The target is an HTH gntR-type domain-containing protein from unclassified Gammaproteobacteria.

Target sequence: MAINNINISDELYITLRNEVLNGQYLPGERMPSERDIAKKFDVSRGVAREAYKKLQQLGLLNIESSGSRVISIKECTLDCLGPLLDLKEIPDPNIMEEALDIGYHLIDLAVPKAIANNQKSLLKKIKSLKRRKNINPRELFFIFAEDSEHLVLLFITNGLKKELLGKLESAGYSPKYDQKVIISLLSSLEKSIEEKNTSKSIEILKGAFDFTRKQLRINLNKLIDSRN

Starting binder: GDDEDEDDFRDAIREAREYFEDAMEEIREEARRDDRDPSSDEARRAVERRFRREMRDAREEFESALEFALFVGRFTRRDDR

Backbone model:
């Protein structure tokens, strides 16, 4: 990984971001001037300015001529999910569960649309998935979201994927699933899709999703426990 | 076929049980190795807390794997059509 002057600005941005998210600066509070931040962290004023612009782009800071003020996390978008998960080395399982609650309920919307719009594409993608080693059933969620042709659902799914997967990998999350059981699940799902049985397809996918998030909870708790 | 699927689920249940039993034995062996003369009540309590956590985690993992195998089996063993 290359290090340059942009990385210094990114390092300051991450530090200030975490201070805001941890409550060091409260919503509505005026941040120190760019000059004061530059002095405190021994960086140029330009570096401090870039860090403040990144905070504004994330939605945590409002930069005005009269000063810069902290914006409440409650006004942020999904872009704050990754930063919240990054506050600890092991992602907070409760925040992960909140994100997965959203994904769980998107299944009710995604499955009927995907079957109605893209039955053949679903079947092709599931057959391809069955050929992989170490199949992770979470891939089913992404397959149905893609084939639903529901653009806003896809934006939400992509946002959750972007914010969660990199953090899980860096934390060492690597679940193992009984592959014979997963392949049988996929075969049952193929049959229900072929029959256009949306109710059964939802039941199968929600069961796989519930299993996946229980495995996530167990594994994250193990990682947290091993650090204590 | 259906016979192959039934054998696969029976095998998955057996494997989950064997995994659980192996994990339990591993935890017991680790506890025995860590059972040096504890220098304090705090050191002893730390070993006991770790042992309890590992036992709980192994049980949860077994129960989850079993529940999932049984869930999947409902769709392959039974003809619901």
């Amino acid at each position: 990984m290359a290090i340059n002057n942009i990385n210094i600005s990114d390092e300051l941005y991450i530090t200030l971001r975490n201070e805001v998210l941890n409550g060091q600066y409260l919503p509505g509070e005026r941040m120190p001037s760019e000059r004061d931040i530059a002095k405190k962290f021994d960086v140029s004023r330009g570096v401090a300015r870039e860090a403040y612009k990144k905070l504004q782009q994330l939605g945590l800071l409002n930069i005005e001529s009269s000063g810069s003020r902290v914006i409440s996390i409650k006004e942020c978008t999904l872009d704050c999910l990754g930063p919240l998960l990054d506050l600890k080395e092991i992602p907070d399982p409760n925040i992960m569960e909140e994100a997965l609650d959203i994904g769980y309920h998107l299944i009710d919307l995604a499955v009927p649309k995907a079957i109605a719009n893209n039955q053949k594409s679903l079947l092709k993608k599931i057959k391809s998935l069955k050929r992989r080693k170490n199949i992770n059933p979470r891939e089913l969620f992404f397959i149905f979201a893609e084939d639903s042709e529901h653009l806003v659902l896809l934006f939400i799914t992509n946002g959750l994927k972007k914010e969660l997967l990199g953090k899980l990998e860096s934390a060492g999350y690597s679940p193992k699933y009984d592959q014979k059981v997963i392949i049988s699940l996929l075969s049952s799902l193929e049959k229900s899709i072929e029959e256009k049985n949306t109710s059964k397809s939802i039941e199968i996918l929600k069961g796989a999703f519930d299993f996946t998030r229980k495995q996530l909870r167990i594994n994250l708790n193990k990682l947290i426990d091993s650090r204590n | 076929g259906d016979d192959e699927d039934e054998d696969d689920f029976r095998d998955a249940i057996r494997e989950a049980r064997e995994y659980f039993e192996d994990a339990m034995e591993e935890i017991r062996e680790e506890a025995r190795r860590d059972d040096r003369d504890p220098s304090s009540d705090e050191a002893r309590r730390a070993v006991e807390r770790r042992f309890r956590r590992e036992m709980r985690d192994a049980r949860e993992e077994f129960e989850s794997a079993l529940e999932f195998a049984l869930f999947v089996g409902r769709f392959t063993r039974r003809d619901d059509r």

All structures and binding effects here are computed, and only experiments could confirm them.

Q: The binder's F68 rests against target residues V181, I182 and F211, and its F75 against K200, E203 and I204. What follows from F to V at position 68 and F to Y at position 75?

A: Computed binding drops sharply, so the starting design remains the parent. No reliable bound arrangement emerges. Valine may be too small for this hydrophobic patch, though the tyrosine could also contribute.

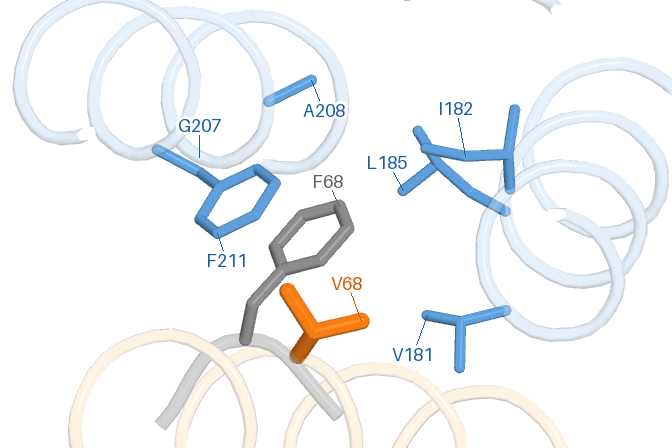
F to V at position 68, overlaid on the parent's pose near V181, I182 and F211, with the old side chain gray, the new one orange and target residues blue. The close-ups each come from a single predicted structure, whose polar contacts are dashed; the text counts only contacts that most of the models share.

Q: The binder's E54, in its second helix, has no lasting contact with the target. What does E to Q at position 54 do?

A: It is predicted to improve binding, and this design becomes the parent. Q54 makes no lasting contact either, so contacts do not explain the gain. Removing a charge from an acidic binder may help.

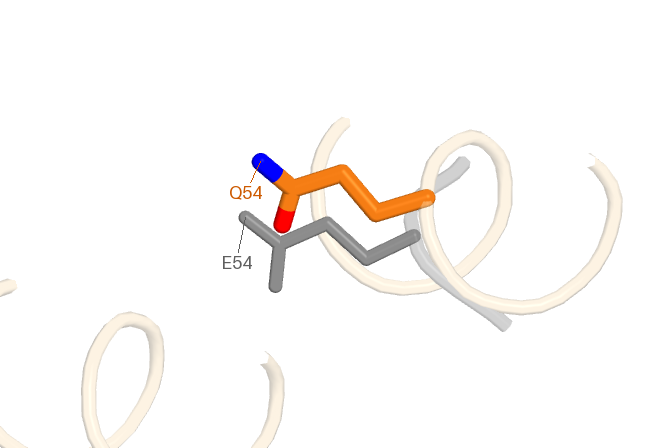
E to Q at position 54, with no target residue near enough to draw.

Q: The binder's D57 lies against the target's K222, near the like charge of D225, while G73 has no regular partner. What about D to F at position 57 with G to Y at position 73?

A: The predicted effect is positive, and both substitutions are kept. F57 spreads over the target's N221, K222 and D225, plausibly replacing repulsion with packing. Y73 stays off the interface but could steady the helix, as glycine favors helices poorly.

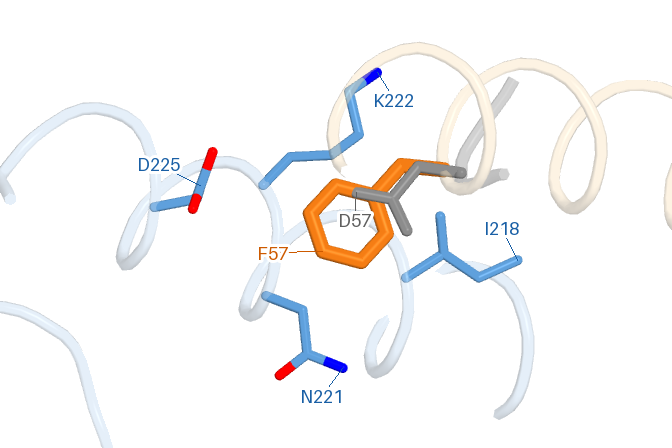
D to F at position 57, beside target residues N221, K222 and D225.

Q: The binder's F68 now touches the target's V181, I182, A208 and F211, and F71 covers G207. How does F to R at position 68 fare alongside F to A at position 71?

A: The predicted loss is large, and the parent stands. The binder's placement becomes uncertain. Putting a charge in a hydrophobic patch while removing a neighboring ring probably undermines the center of the interface.

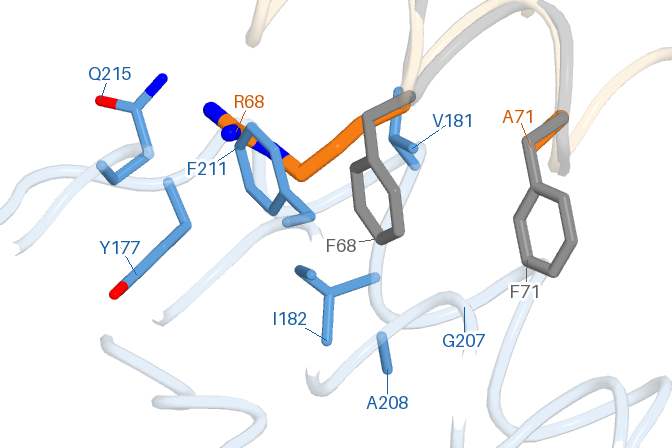
F to R at position 68 and F to A at position 71, overlaid on the parent's pose near target residues V181, I182, G207 and F211.

Q: The binder's S64 touches the target's K214 and hydrogen-bonds to Q215, while A65 grazes F211 and Q215. What comes of S to L at position 64 and A to N at position 65?

A: Computed binding goes up, making this the parent. L64 nestles against the target's F211, K214 and Q215, whereas N65 only brushes F211. The added hydrophobic packing likely outweighs the loss of the hydrogen bond and of binder E67's salt bridge to K214.

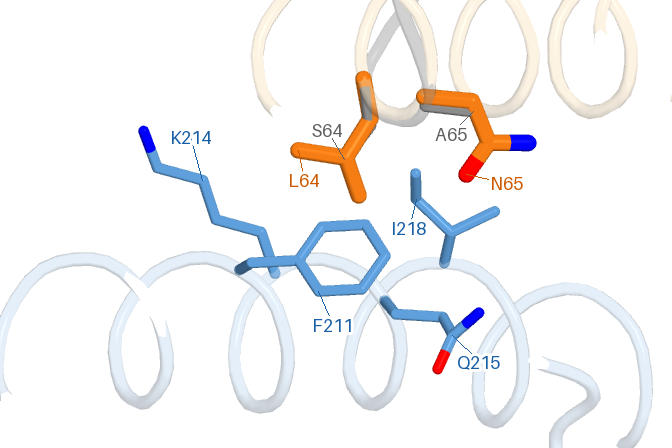
S to L at position 64 and A to N at position 65, near target residues F211, K214 and Q215.

Q: In the binder's first helix, A12 just reaches the target's D178 and V181; in the second, N65 brushes F211. Do A to H at position 12 and N to I at position 65 change things?

A: Together they are predicted to impair binding, and neither is kept. H12 hydrogen-bonds to the target's D178 and touches K180 and V181, while I65 remains peripheral. These added contacts leave the loss unexplained.

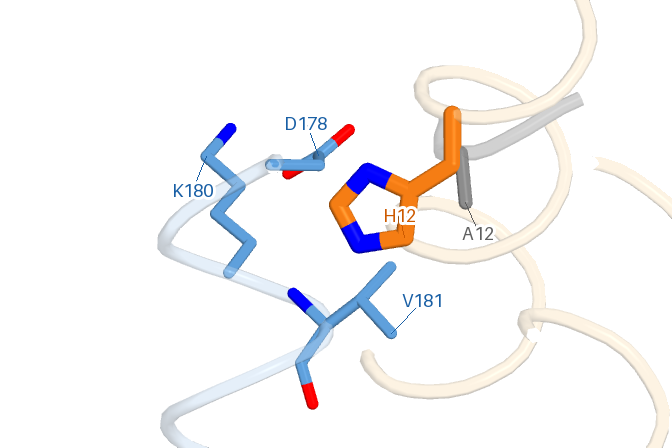
A to H at position 12, facing target residues D178, K180 and V181.

Q: The binder's R50 forms a salt bridge with the target's D225, and D79 skims K191. What happens with R to L at position 50 and D to N at position 79?

A: Computed binding goes down, so the parent stays. L50 hardly reaches D225, while N79 hydrogen-bonds to the target's S188 and K200 and lies against K191. The cost may come from losing the salt bridge, or a negative charge near lysines.

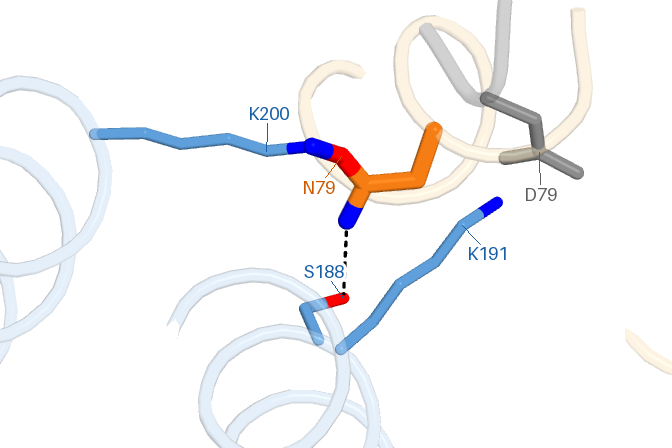
D to N at position 79, among target residues S188, K191 and K200.

Q: The binder's R53 also pairs with the target's D225. With D79 still skimming K191, what about R to Y at position 53 and D to W at position 79?

A: The result is a predicted loss, and both are dropped. Y53 leans on D225, and W79 covers the target's K191, S192, E195 and K200. The binder's R50 and E61 also lose their salt bridges, suggesting that aromatic packing poorly replaces charge pairing here.

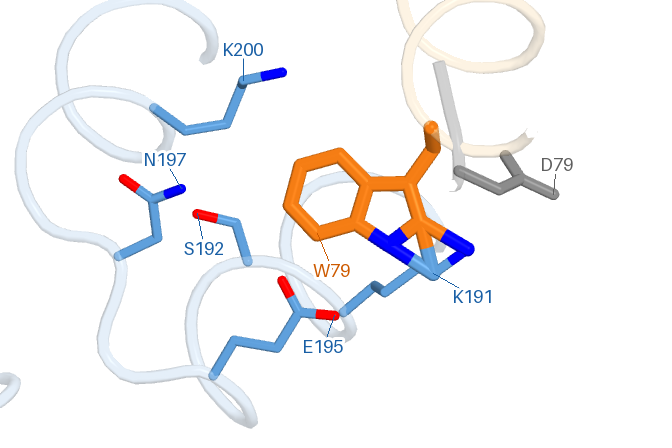
D to W at position 79, near target residues K191, S192, E195 and K200.

Q: The parent retains R53's bridge to the target's D225, and its F71 sits on I204 and G207. How do R to I at position 53 and F to W at position 71 fare?

A: Their predicted effect is negative, leaving the parent in place. I53 touches D225, whose salt bridges from binder R50 and R53 give way to one from R56. W71 additionally reaches the target's L185. Either the missing arginine or the bulkier ring could be responsible.

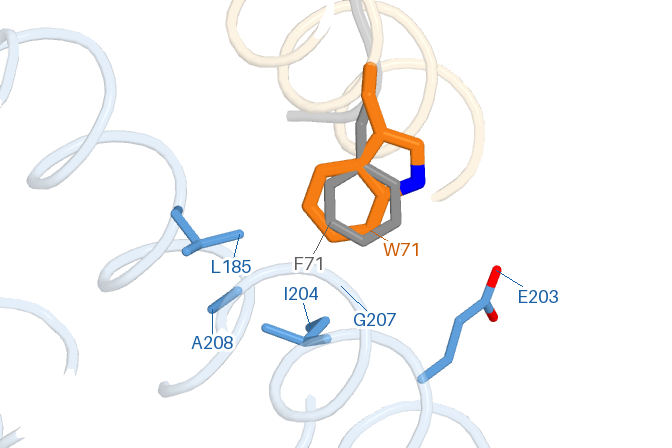
F to W at position 71, against target residues L185, I204 and G207.

Q: The binder's F71 still sits on the target's I204 and G207, and T76 lightly touches S184 and S188. What follows from F to M at position 71 and T to R at position 76?

A: A predicted gain makes this design the parent. M71 keeps the contact with G207, R76 lies along S184, and the binder's D79 settles against S188. Flexible methionine may fit the helix surface well, or arginine's reach may supply the benefit.

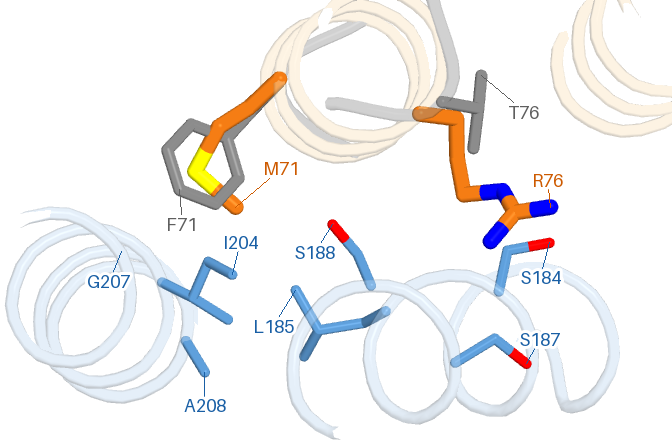
F to M at position 71 and T to R at position 76, near target residues S184, S188 and G207.

Q: The binder's D8 grazes the target's S184, and F75 rests on E203 and I204. What about D to Q at position 8 with F to L at position 75?

A: Computed binding is essentially unchanged, and the parent is retained. Q8 hydrogen-bonds to the target's S184 and the backbone of K180, while L75 keeps only I204. Leucine may be adequate, or the new bonds may offset reduced packing.

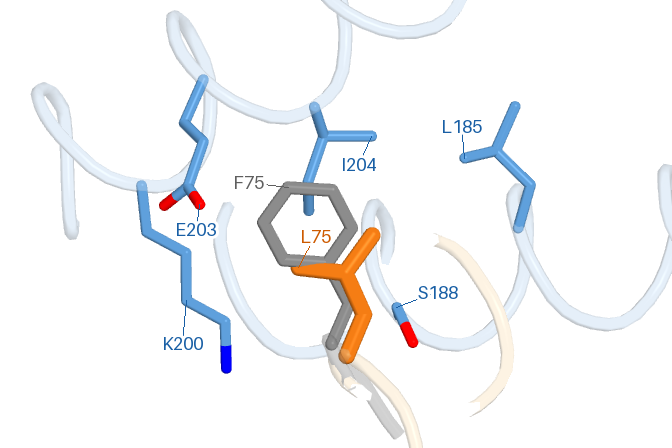
F to L at position 75, near target residues E203 and I204.

Q: In the current parent, Q54 hydrogen-bonds to the target's D225, and F75 rests on E203 and I204. What comes of Q to Y at position 54 and F to M at position 75?

A: Computed binding falls steeply, and neither is carried forward. M75 preserves the phenylalanine's partners, but Y54 merely brushes the target's S226, and binder R50 loses its bridge to D225. Disruption around D225 seems the likelier cause, although methionine cannot be cleared.

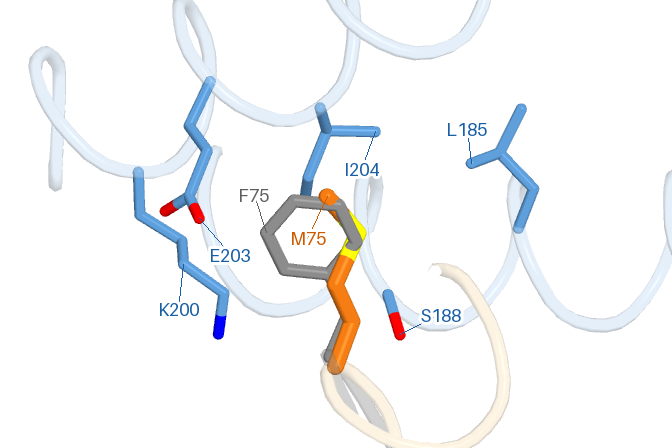
F to M at position 75, near target residues E203 and I204.

Q: The binder's E15 just reaches the target's D178, while R78 pairs with E203 close to the like charge of K200. What do E to R at position 15 and R to E at position 78 do?

A: They are predicted to improve binding, and both enter the parent. R15 forms a salt bridge with D178, despite nearby K180. E78 trades partners, pairing with K200 while sitting near E203. Binder R50's bridge to D225 lapses, but E61 gains a hydrogen bond to Q215 and F75 adds contact with L185 and K200. Better charge matching at D178 plausibly contributes.

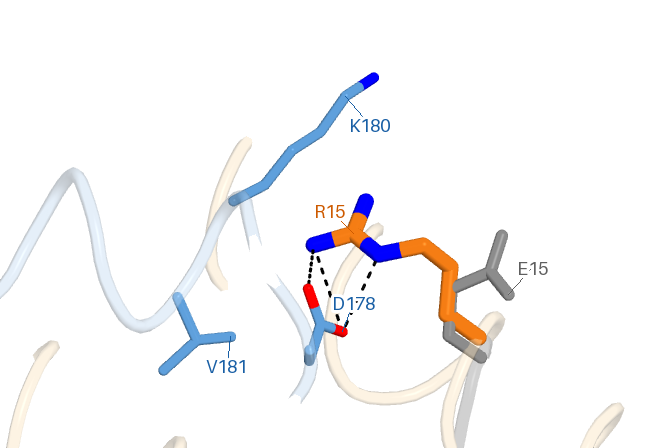
E to R at position 15, beside target residues D178 and K180.

Q: Neither the binder's I13, in the first helix, nor P38, in a loop, regularly touches the target. What about I to V at position 13 and P to A at position 38?

A: The predicted effect is neutral, so the parent stays. Both replacements remain off the interface, which probably explains why.

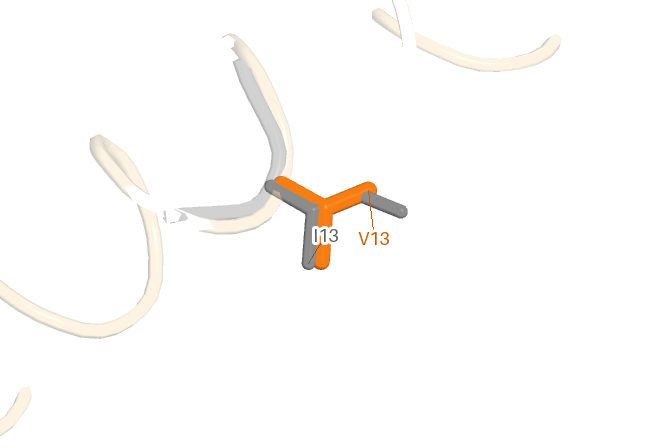
I to V at position 13, with no target residue within drawing range.

Q: The binder's R50 now only skims the target's D225 and S226, and R76 lies along S184. How do R to H at position 50 and R to Y at position 76 fare?

A: Computed binding declines, and both are set aside. H50 hydrogen-bonds to D225, but Y76 leaves S184 and scarcely touches S188, and binder D79 stops packing against S188. Loosening around these target serines may be the cost.

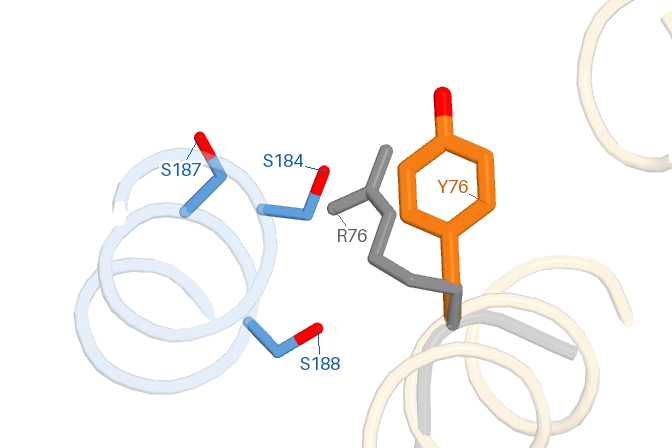
R to Y at position 76, near target residues S184, S187 and S188.

Q: The binder's R15 pairs with the target's D178, and V72 sits against V181, S184 and L185. What happens with R to V at position 15 and V to Y at position 72?

A: A large predicted loss leaves the parent unchanged. V15 touches D178 without a salt bridge, and Y72 loses L185. Tyrosine may be too bulky for valine's site, and the missing charge could add to the damage.

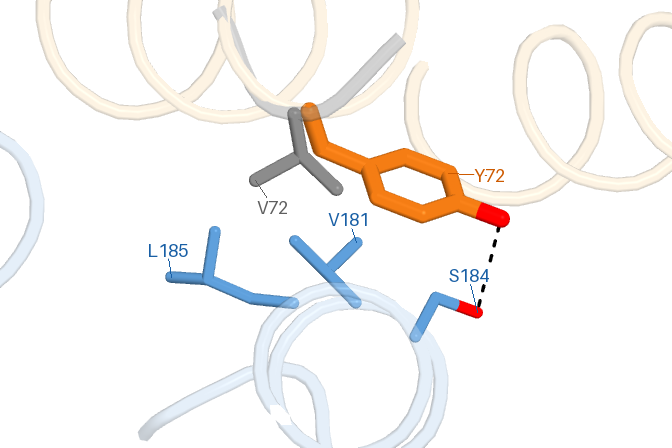
V to Y at position 72, against target residues V181, S184 and L185.

Q: The binder's R28 has no regular target partner, and R50 skims D225 and S226. What follows from R to E at position 28 with R to H at position 50?

A: Computed binding holds about level, and the parent is kept. E28 stays off the interface, while H50 again hydrogen-bonds to the target's D225. This suggests that the tyrosine at position 76 caused the earlier loss involving H50.

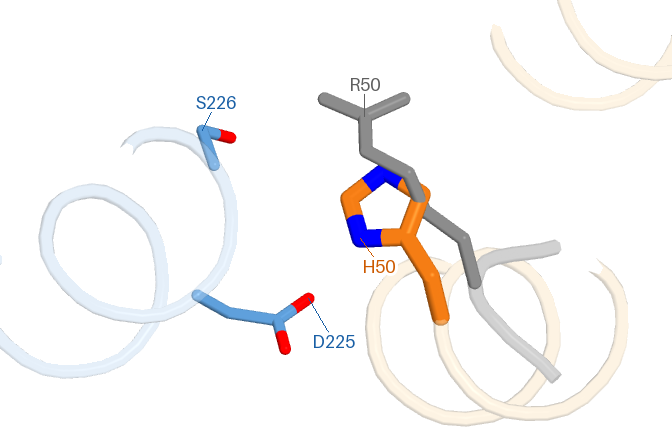
R to H at position 50, near target residues D225 and S226.

Q: The binder's R52 makes no lasting target contact, and R50 still skims D225 and S226. What about R to A at position 52 with R to H at position 50?

A: No appreciable change is predicted, and neither is adopted. A52 gains no partner, and H50 bonds to the target's D225 once more. That bond at the rim apparently adds little.

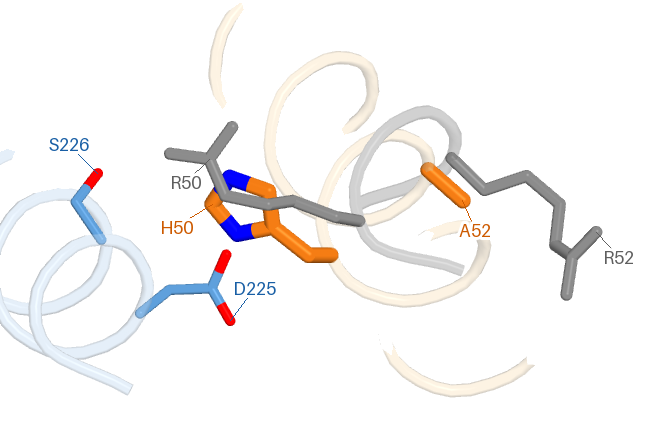
R to H at position 50 and R to A at position 52, with target residues D225 and S226.

The best design is the parent that gained R15 and E78, which also carries Q54, F57, L64, N65, M71, Y73 and R76. Its interface is modelled with confidence, and its predicted binding is far better than the start's.

Final binder: GDDEDEDDFRDAIRRAREYFEDAMEEIREEARRDDRDPSSDEARRAVERRFRRQMRFAREEFELNLEFALMVYRFRREDDR

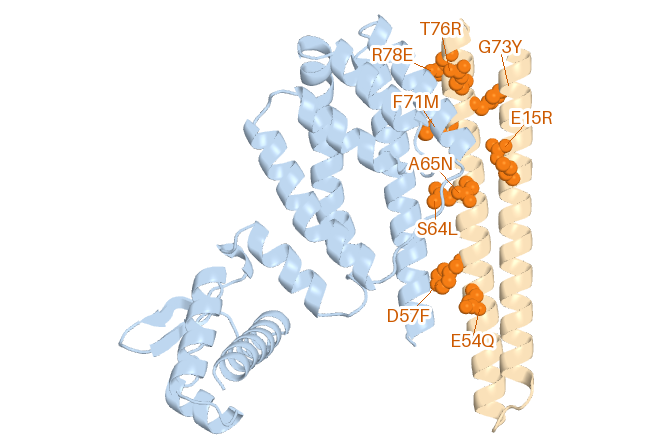
The final complex, with the target pale blue, the binder pale orange and side chains that differ from the start as orange spheres.

The predictions favor a hydrophobic face on the binder's second helix: leucine at 64 against the target's F211, phenylalanine at 68 on V181, I182 and F211, methionine at 71 over G207, compact valine at 72 by L185, and phenylalanine, or possibly leucine, at 75 on I204. F57 extends this face over the target's K222.

Around it, they favor polar side chains matched to the target: R15 for D178, R53 and Q54 near D225, E61 for K222, R76 along S184, E78 for K200 and D79 by K191. Most substitutions came in pairs, so individual roles remain inferences. The predictions discourage a small or charged residue at 68, tyrosine at 54, 72 or 76, and trading the charges at 53 and 79 for hydrophobic bulk. Extra contacts at the rim do not by themselves promise better computed binding.